Side-chain replacements in a nanobody designed against Vairimorpha MAD1

The starting design is a nanobody modelled against the spindle assembly checkpoint component MAD1 from Vairimorpha, with CDR2 lying along a target strand and reaching an adjacent helical patch.

Target sequence: MTSPLASITTDFENLKEYFIKYKKYITGILGYKIDLKDDKIILSSLYSFDSEDLLIFNINKENLELVNNSFASQFNNEIQIYLIKGGSVPAFLSAVTLNLFNQKTFT

Starting nanobody: QVQLVESGGGLVQAGGSLRLSCAASGSISDINTIGWYRQAPGKQREVVATSIRNFLAWYADSVKGRFTISRDNDKNTVDLQMNNLKPEDTADYYCRASKLERGSGILEYWGQGTQVTVSS

Numbering is sequential along each chain and follows no antibody scheme. In CDR2, Phe55 and Ala57 form backbone hydrogen bonds with target Leu64, while Ile52, Leu56 and Trp58 cover hydrophobic side chains, including target Leu83 and Ile84. Asn32 of CDR1 and Arg96 of CDR3 hydrogen-bond to the target backbone between Lys85 and Gly87.

All structures and binding changes here are computed, and none has been checked by measurement. Each candidate is built on and compared with the reference, the best design up to that point. Replacements are always in the nanobody.

Leu56→Ile/Trp58→Tyr is predicted to weaken binding. In the reference, these CDR2 residues cover target Phe57, Leu64, Ile79, Leu83, Ile84 and Val89. The candidate has no reliable placement, so neither the altered branching nor the smaller ring can be singled out.

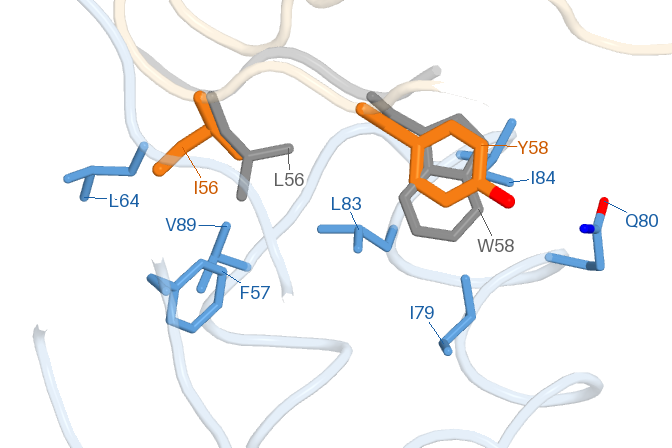
Leu56→Ile/Trp58→Tyr near target Phe57, Leu64, Leu83 and Ile84, with old side chains gray, new ones orange and target residues blue. Dashes in these pictures mark polar contacts in a single prediction; the text counts only contacts that most of the models share.

With Thr33→Ala in CDR1, the modelled interface improves, and this becomes the reference. Threonine rests against target Gly87, whereas alanine only grazes it and Ile84. Asn32 loses its hydrogen bonds and Leu56 its contact with target Leu83, but Arg96 settles against target Lys85 and Ser98 bonds to that residue's backbone. The smaller side chain may let the loops reseat.

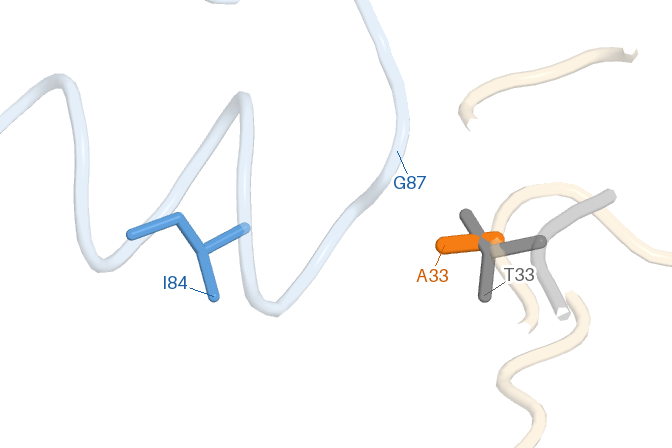
Thr33→Ala beside target Ile84 and Gly87.

Asn32→Ser/Thr50→Ser is predicted to bind worse. Ser32 keeps the contact with target Gly87 and adds a hydrogen bond to the Gly86 backbone, while CDR2 position 50 skims target Ile84 either way. Ala57 loses touch with target Asn63, but the contacts offer no clear explanation.

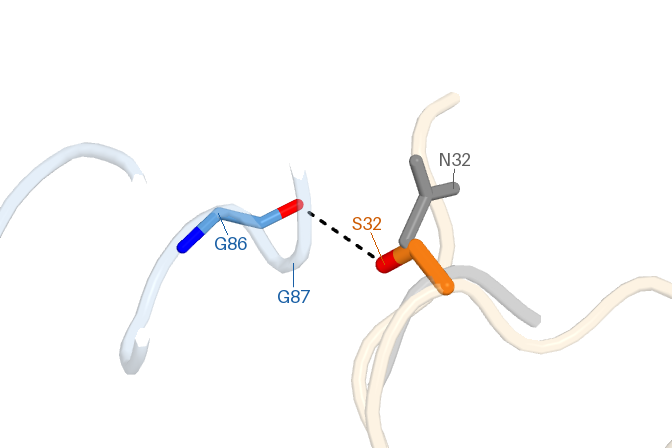
Asn32→Ser beside target Gly86 and Gly87.

Ile52→Thr/Tyr59→Trp is predicted to be very harmful. Ile52 normally lies against target Leu83 and Gly87, and Tyr59 against Glu65; the candidate has no dependable binding position. A smaller, polar residue beside a leucine is a plausible cause, though both replacements could contribute.

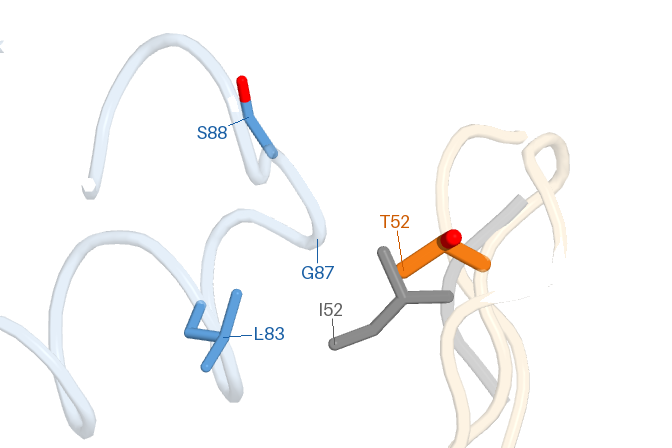
Ile52→Thr near target Leu83, Gly87 and Ser88.

For Asn32→Gly/Tyr59→Trp, the modelled interface deteriorates. Glycine, lacking a side chain, retains only a faint contact with target Gly87. Tryptophan meets target Glu65 as tyrosine does, and nanobody Lys64 gains a salt bridge to that glutamate. Since this candidate tolerates Trp59 well enough to dock, suspicion for the previous result leans toward Thr52.

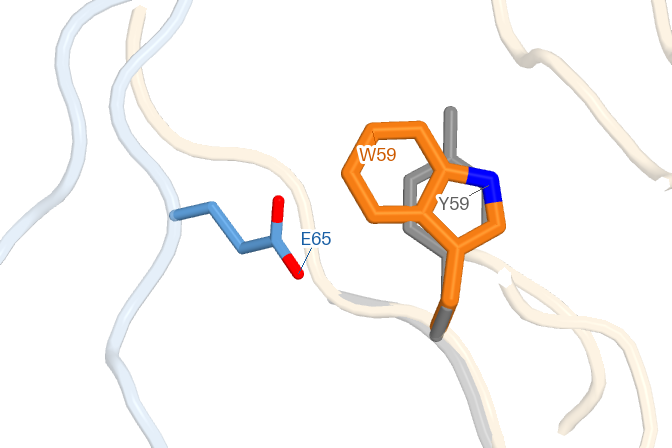
Tyr59→Trp beside target Glu65.

Arg53→Ala/Leu107→Val is predicted to strengthen binding, and both replacements join the reference. CDR2 position 53 just brushes target Gly87 before and after, and CDR3 position 107 makes no lasting contact. Leu56 even loses its contact with target Val89, so the contacts leave the gain unexplained.

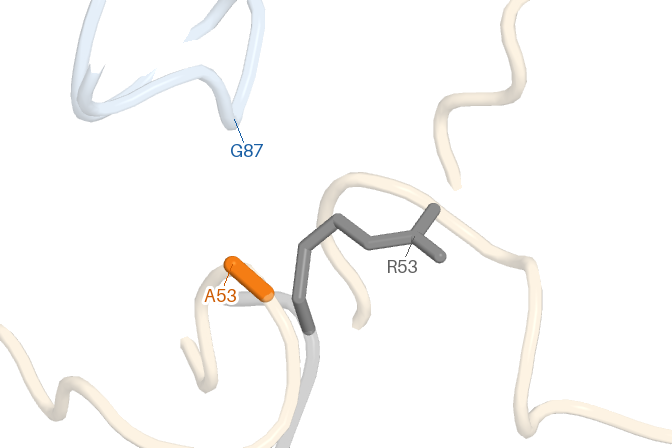
Arg53→Ala near target Gly87.

Ile52→Phe is predicted to bind far worse. Isoleucine fits against target Leu83 and Gly87, but with phenylalanine the complex cannot be modelled with confidence. Together with the threonine candidate, this suggests a snug site that needs a particular shape as well as hydrophobicity.

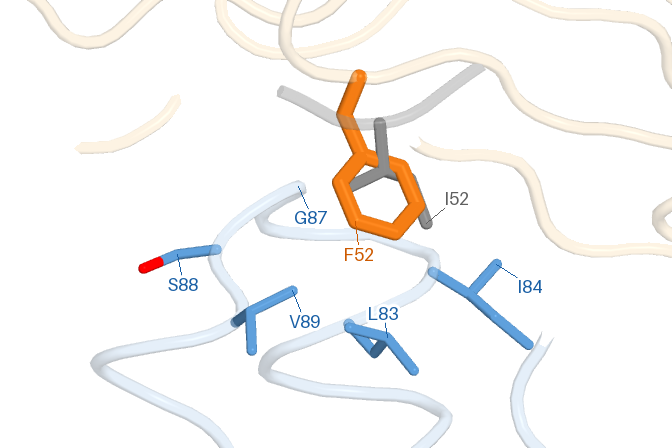
Ile52→Phe among target Leu83, Ile84, Gly87 and Val89.

Leu56→Tyr/Arg96→Asn is predicted to weaken binding greatly. The reference has Leu56 against target Phe57 and Leu64, and Arg96 lying along Lys85 and bonding to its backbone. No trustworthy arrangement emerges for the candidate. Tyrosine may be too bulky, but two separate contact regions change at once.

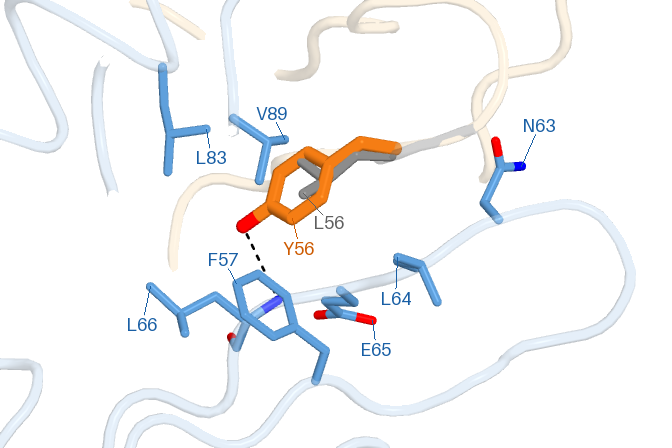
Leu56→Tyr near target Phe57, Leu64, Leu83 and Val89.

With Arg96→Gly, the modelled interface deteriorates sharply. Glycine cannot supply arginine's side-chain contact or hydrogen bond to target Lys85, and the nanobody's position becomes uncertain. Glycine may also loosen the base of CDR3, so this does not show that arginine itself is required.

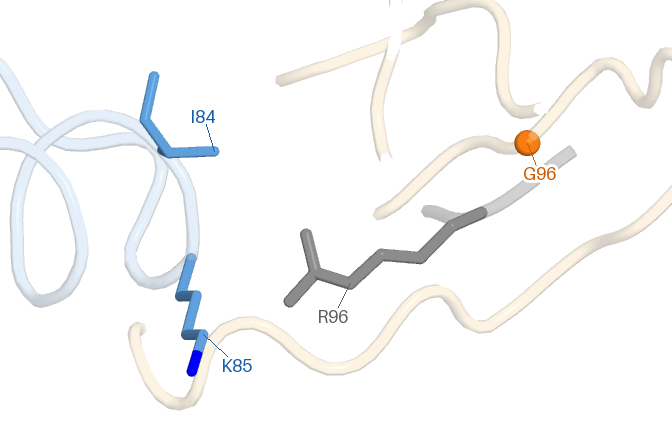
Arg96→Gly near target Ile84 and Lys85.

Phe55→Ala is predicted to be harmful. The backbone hydrogen bond to target Leu64 survives, but the ring's contacts with Leu64 and Val89 disappear. Backbone pairing apparently provides only part of this position's value, with hydrophobic cover adding to it.

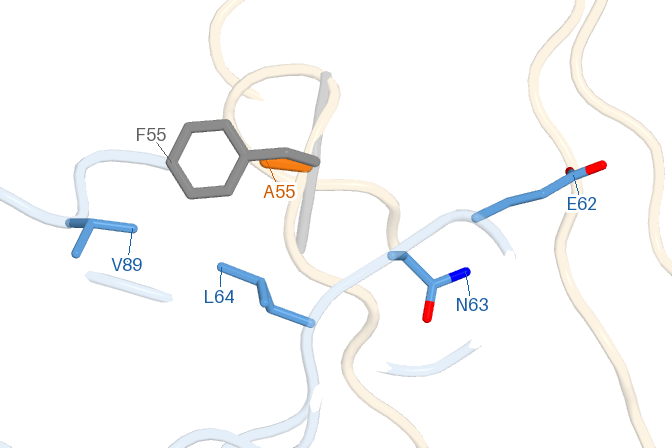
Phe55→Ala near target Leu64 and Val89.

Asn54→Gly/Ala57→Leu is predicted to bind better and becomes the reference. Gly54 comes into light contact with target Asn63, while Leu57 keeps alanine's contact with Asn63 and backbone bond to Leu64. Leu56 now also reaches target Glu65 and Leu83, and Ile106 meets Gly86, although Ser98 loses its hydrogen bond. CDR2 may sit more closely, through either replacement or both.

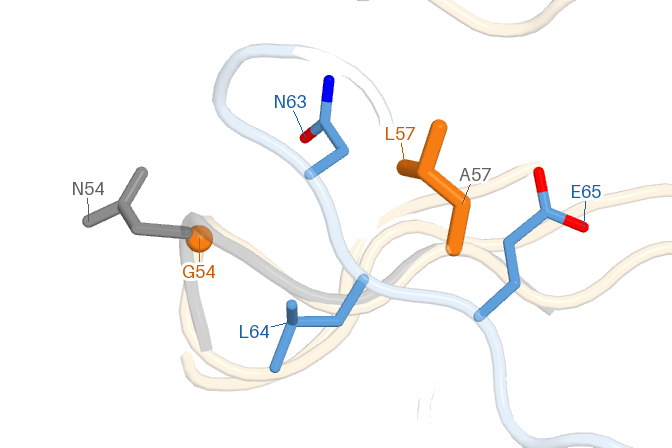
Asn54→Gly/Ala57→Leu along target Asn63, Leu64 and Glu65.

Glu101→Leu/Ile106→Leu, both in CDR3, is predicted to be harmless but no improvement, so the reference stays. Position 101 remains clear of the target, and Leu106 touches target Gly86 much as isoleucine does. Ser98 regains its bond to target Lys85 without evident benefit.

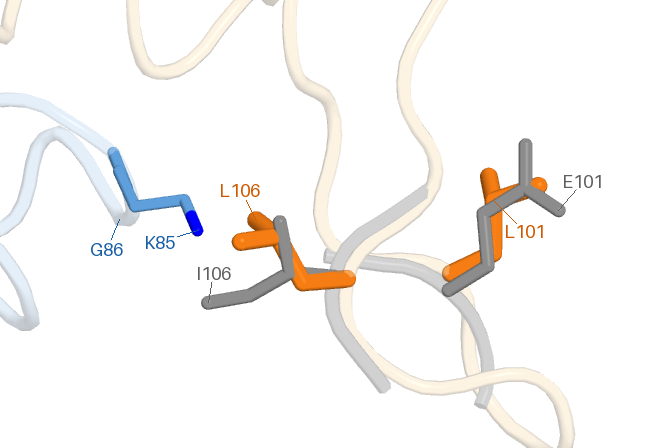
Glu101→Leu/Ile106→Leu with target Lys85 and Gly86.

Leu56→Asn is predicted to weaken binding severely. Leucine contacts target Phe57, Leu64, Glu65 and Leu83, whereas asparagine reaches only Val89. The two are similar in size, so the likely problem is a polar amide in a largely hydrophobic site. The isoleucine and tyrosine candidates also fit a preference for leucine, though each carries a second replacement.

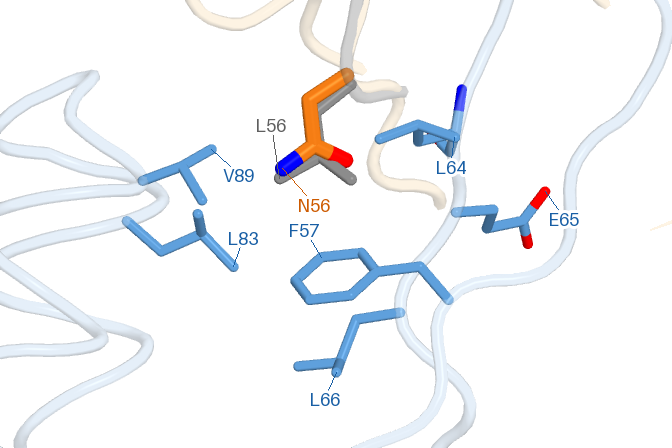
Leu56→Asn among target Phe57, Leu64, Leu83 and Val89.

Arg102→Glu/Gly103→Asp leaves predicted binding about the same and is not adopted. Neither CDR3 position engages the target before or after, which probably explains why the added negative charge matters so little. Nearby, Ser98 bonds to target Lys85 and Ile106 leaves Gly86.

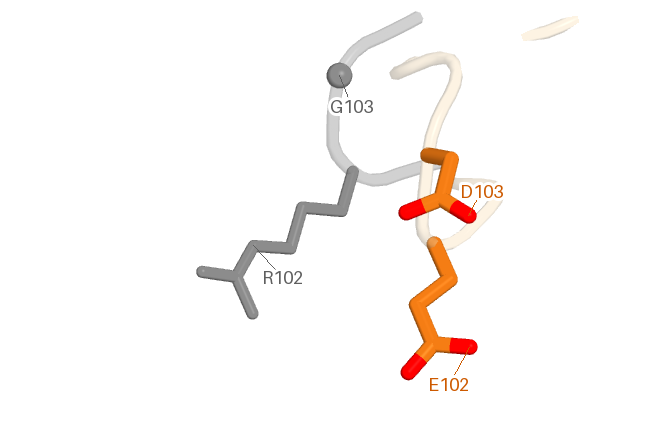
Arg102→Glu/Gly103→Asp, with no target residue close enough to draw.

The modelled interface deteriorates with Phe55→Leu/Leu57→Tyr. Both backbone bonds to target Leu64 persist, and Tyr57 still meets target Asn63. However, Leu55 does not reach target Val89, and Leu56 loses Glu65. The missing Val89 contact echoes the Phe55→Ala result, though tyrosine may share responsibility.

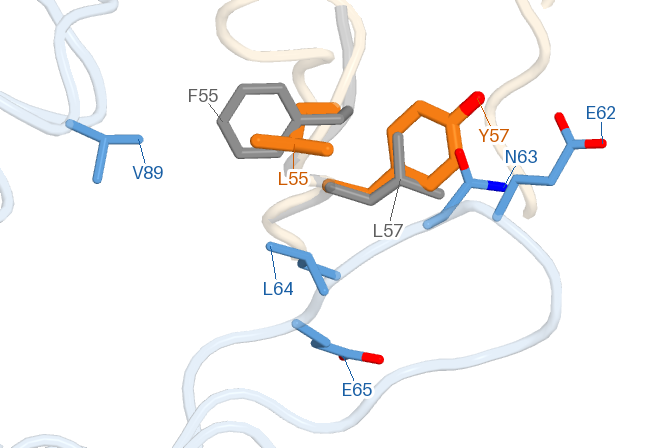
Phe55→Leu/Leu57→Tyr near target Asn63, Leu64, Glu65 and Val89.

Asn32→Ser/Trp58→Gln is predicted to be harmful. Serine reproduces the contacts asparagine makes in this reference, including a hydrogen bond to target Gly86. Glutamine keeps tryptophan's contact with target Ile84 and adds Leu66, while Tyr59 leaves target Glu65 and nanobody Lys64 forms a salt bridge there. A polar amide probably covers these hydrophobic residues less well than an indole ring.

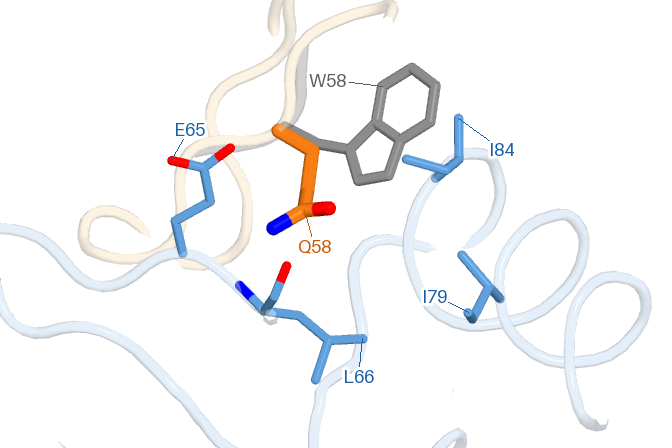
Trp58→Gln near target Leu66, Ile79 and Ile84.

Gly103→Asp alone has no appreciable effect on predicted binding, and the reference stands. The position again stays away from the target, and the loss of Ile106's contact with target Gly86 appears to cost little.

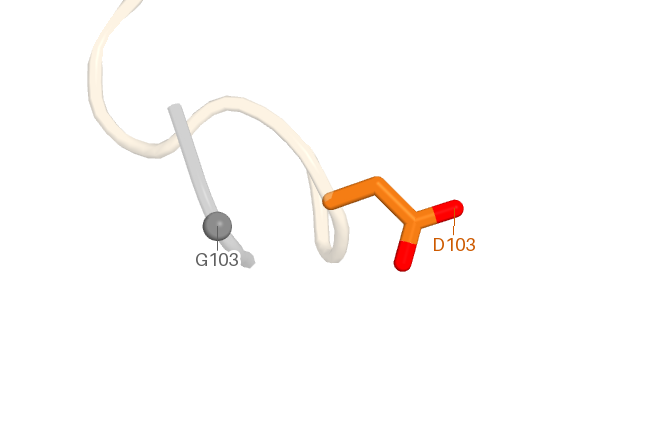
Gly103→Asp, with no target residue within drawing range.

Asn32→Ser/Arg96→Thr is predicted to be neutral and is not carried forward. Serine again preserves the contacts with target Gly86 and Gly87. Threonine gives up arginine's hydrogen bonds to the Ile84 and Lys85 backbone, but Ser98 bonds to Lys85, Ile106 leans against it, and Leu100 reaches Gly86. Other CDR3 residues seem to compensate, so arginine is replaceable in this setting despite the glycine and asparagine results.

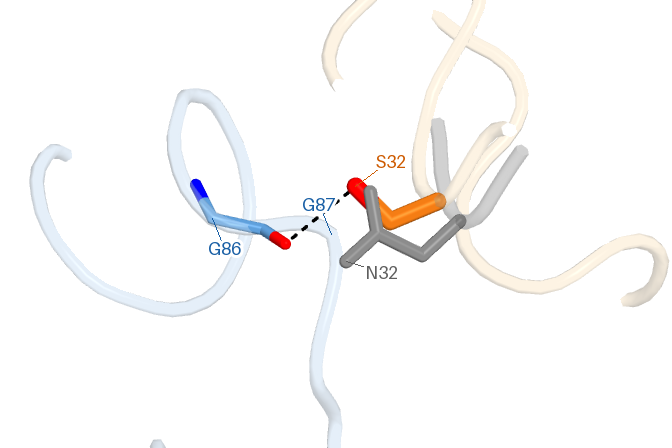
Asn32→Ser beside target Gly86 and Gly87.

The best design overall combines Thr33→Ala/Arg53→Ala/Asn54→Gly/Ala57→Leu/Leu107→Val. It has a confidently modelled interface and is predicted to bind far better than the starting design.

Final nanobody: QVQLVESGGGLVQAGGSLRLSCAASGSISDINAIGWYRQAPGKQREVVATSIAGFLLWYADSVKGRFTISRDNDKNTVDLQMNNLKPEDTADYYCRASKLERGSGIVEYWGQGTQVTVSS

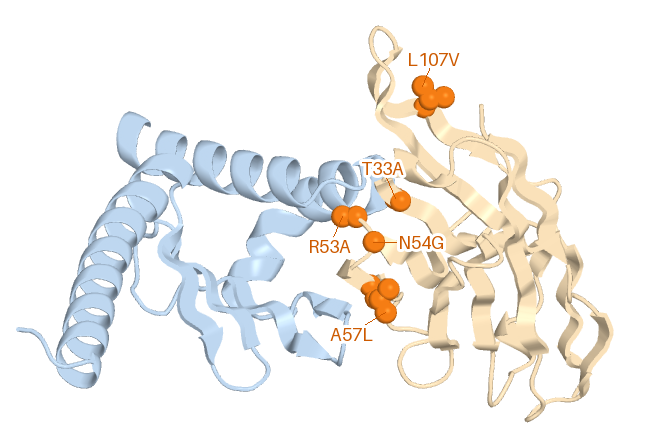
The final complex, with the target pale blue, the nanobody pale orange and side chains that differ from the start as orange spheres.

The predictions favor a binder whose positions 55 and 57 pair through their backbone with target Leu64, supported by well-fitted hydrophobic side chains. Leucine is preferred at 56, against target Phe57, Leu64 and Leu83, and isoleucine at 52, against Leu83 and Gly87. Phenylalanine at 55 spans target Leu64 and Val89. Tryptophan at 58 over target Ile84 and tyrosine at 59 beside Glu65 are also favored, though their alternatives come only in paired replacements.

Around target Ile84 to Gly87, the predictions favor hydrogen bonds to the backbone, from asparagine or serine at binder position 32 and from Arg96 or a compensating CDR3 neighbor. Alanine is preferred to threonine at 33. Ala53/Val107 and Gly54/Leu57 are supported as pairs, and the replacements tried at 101 to 103 make little difference. The changes to avoid are polar residues in the hydrophobic CDR2 contacts, a large ring at 52 and probably 56, a smaller side chain at 55, and glycine at 96.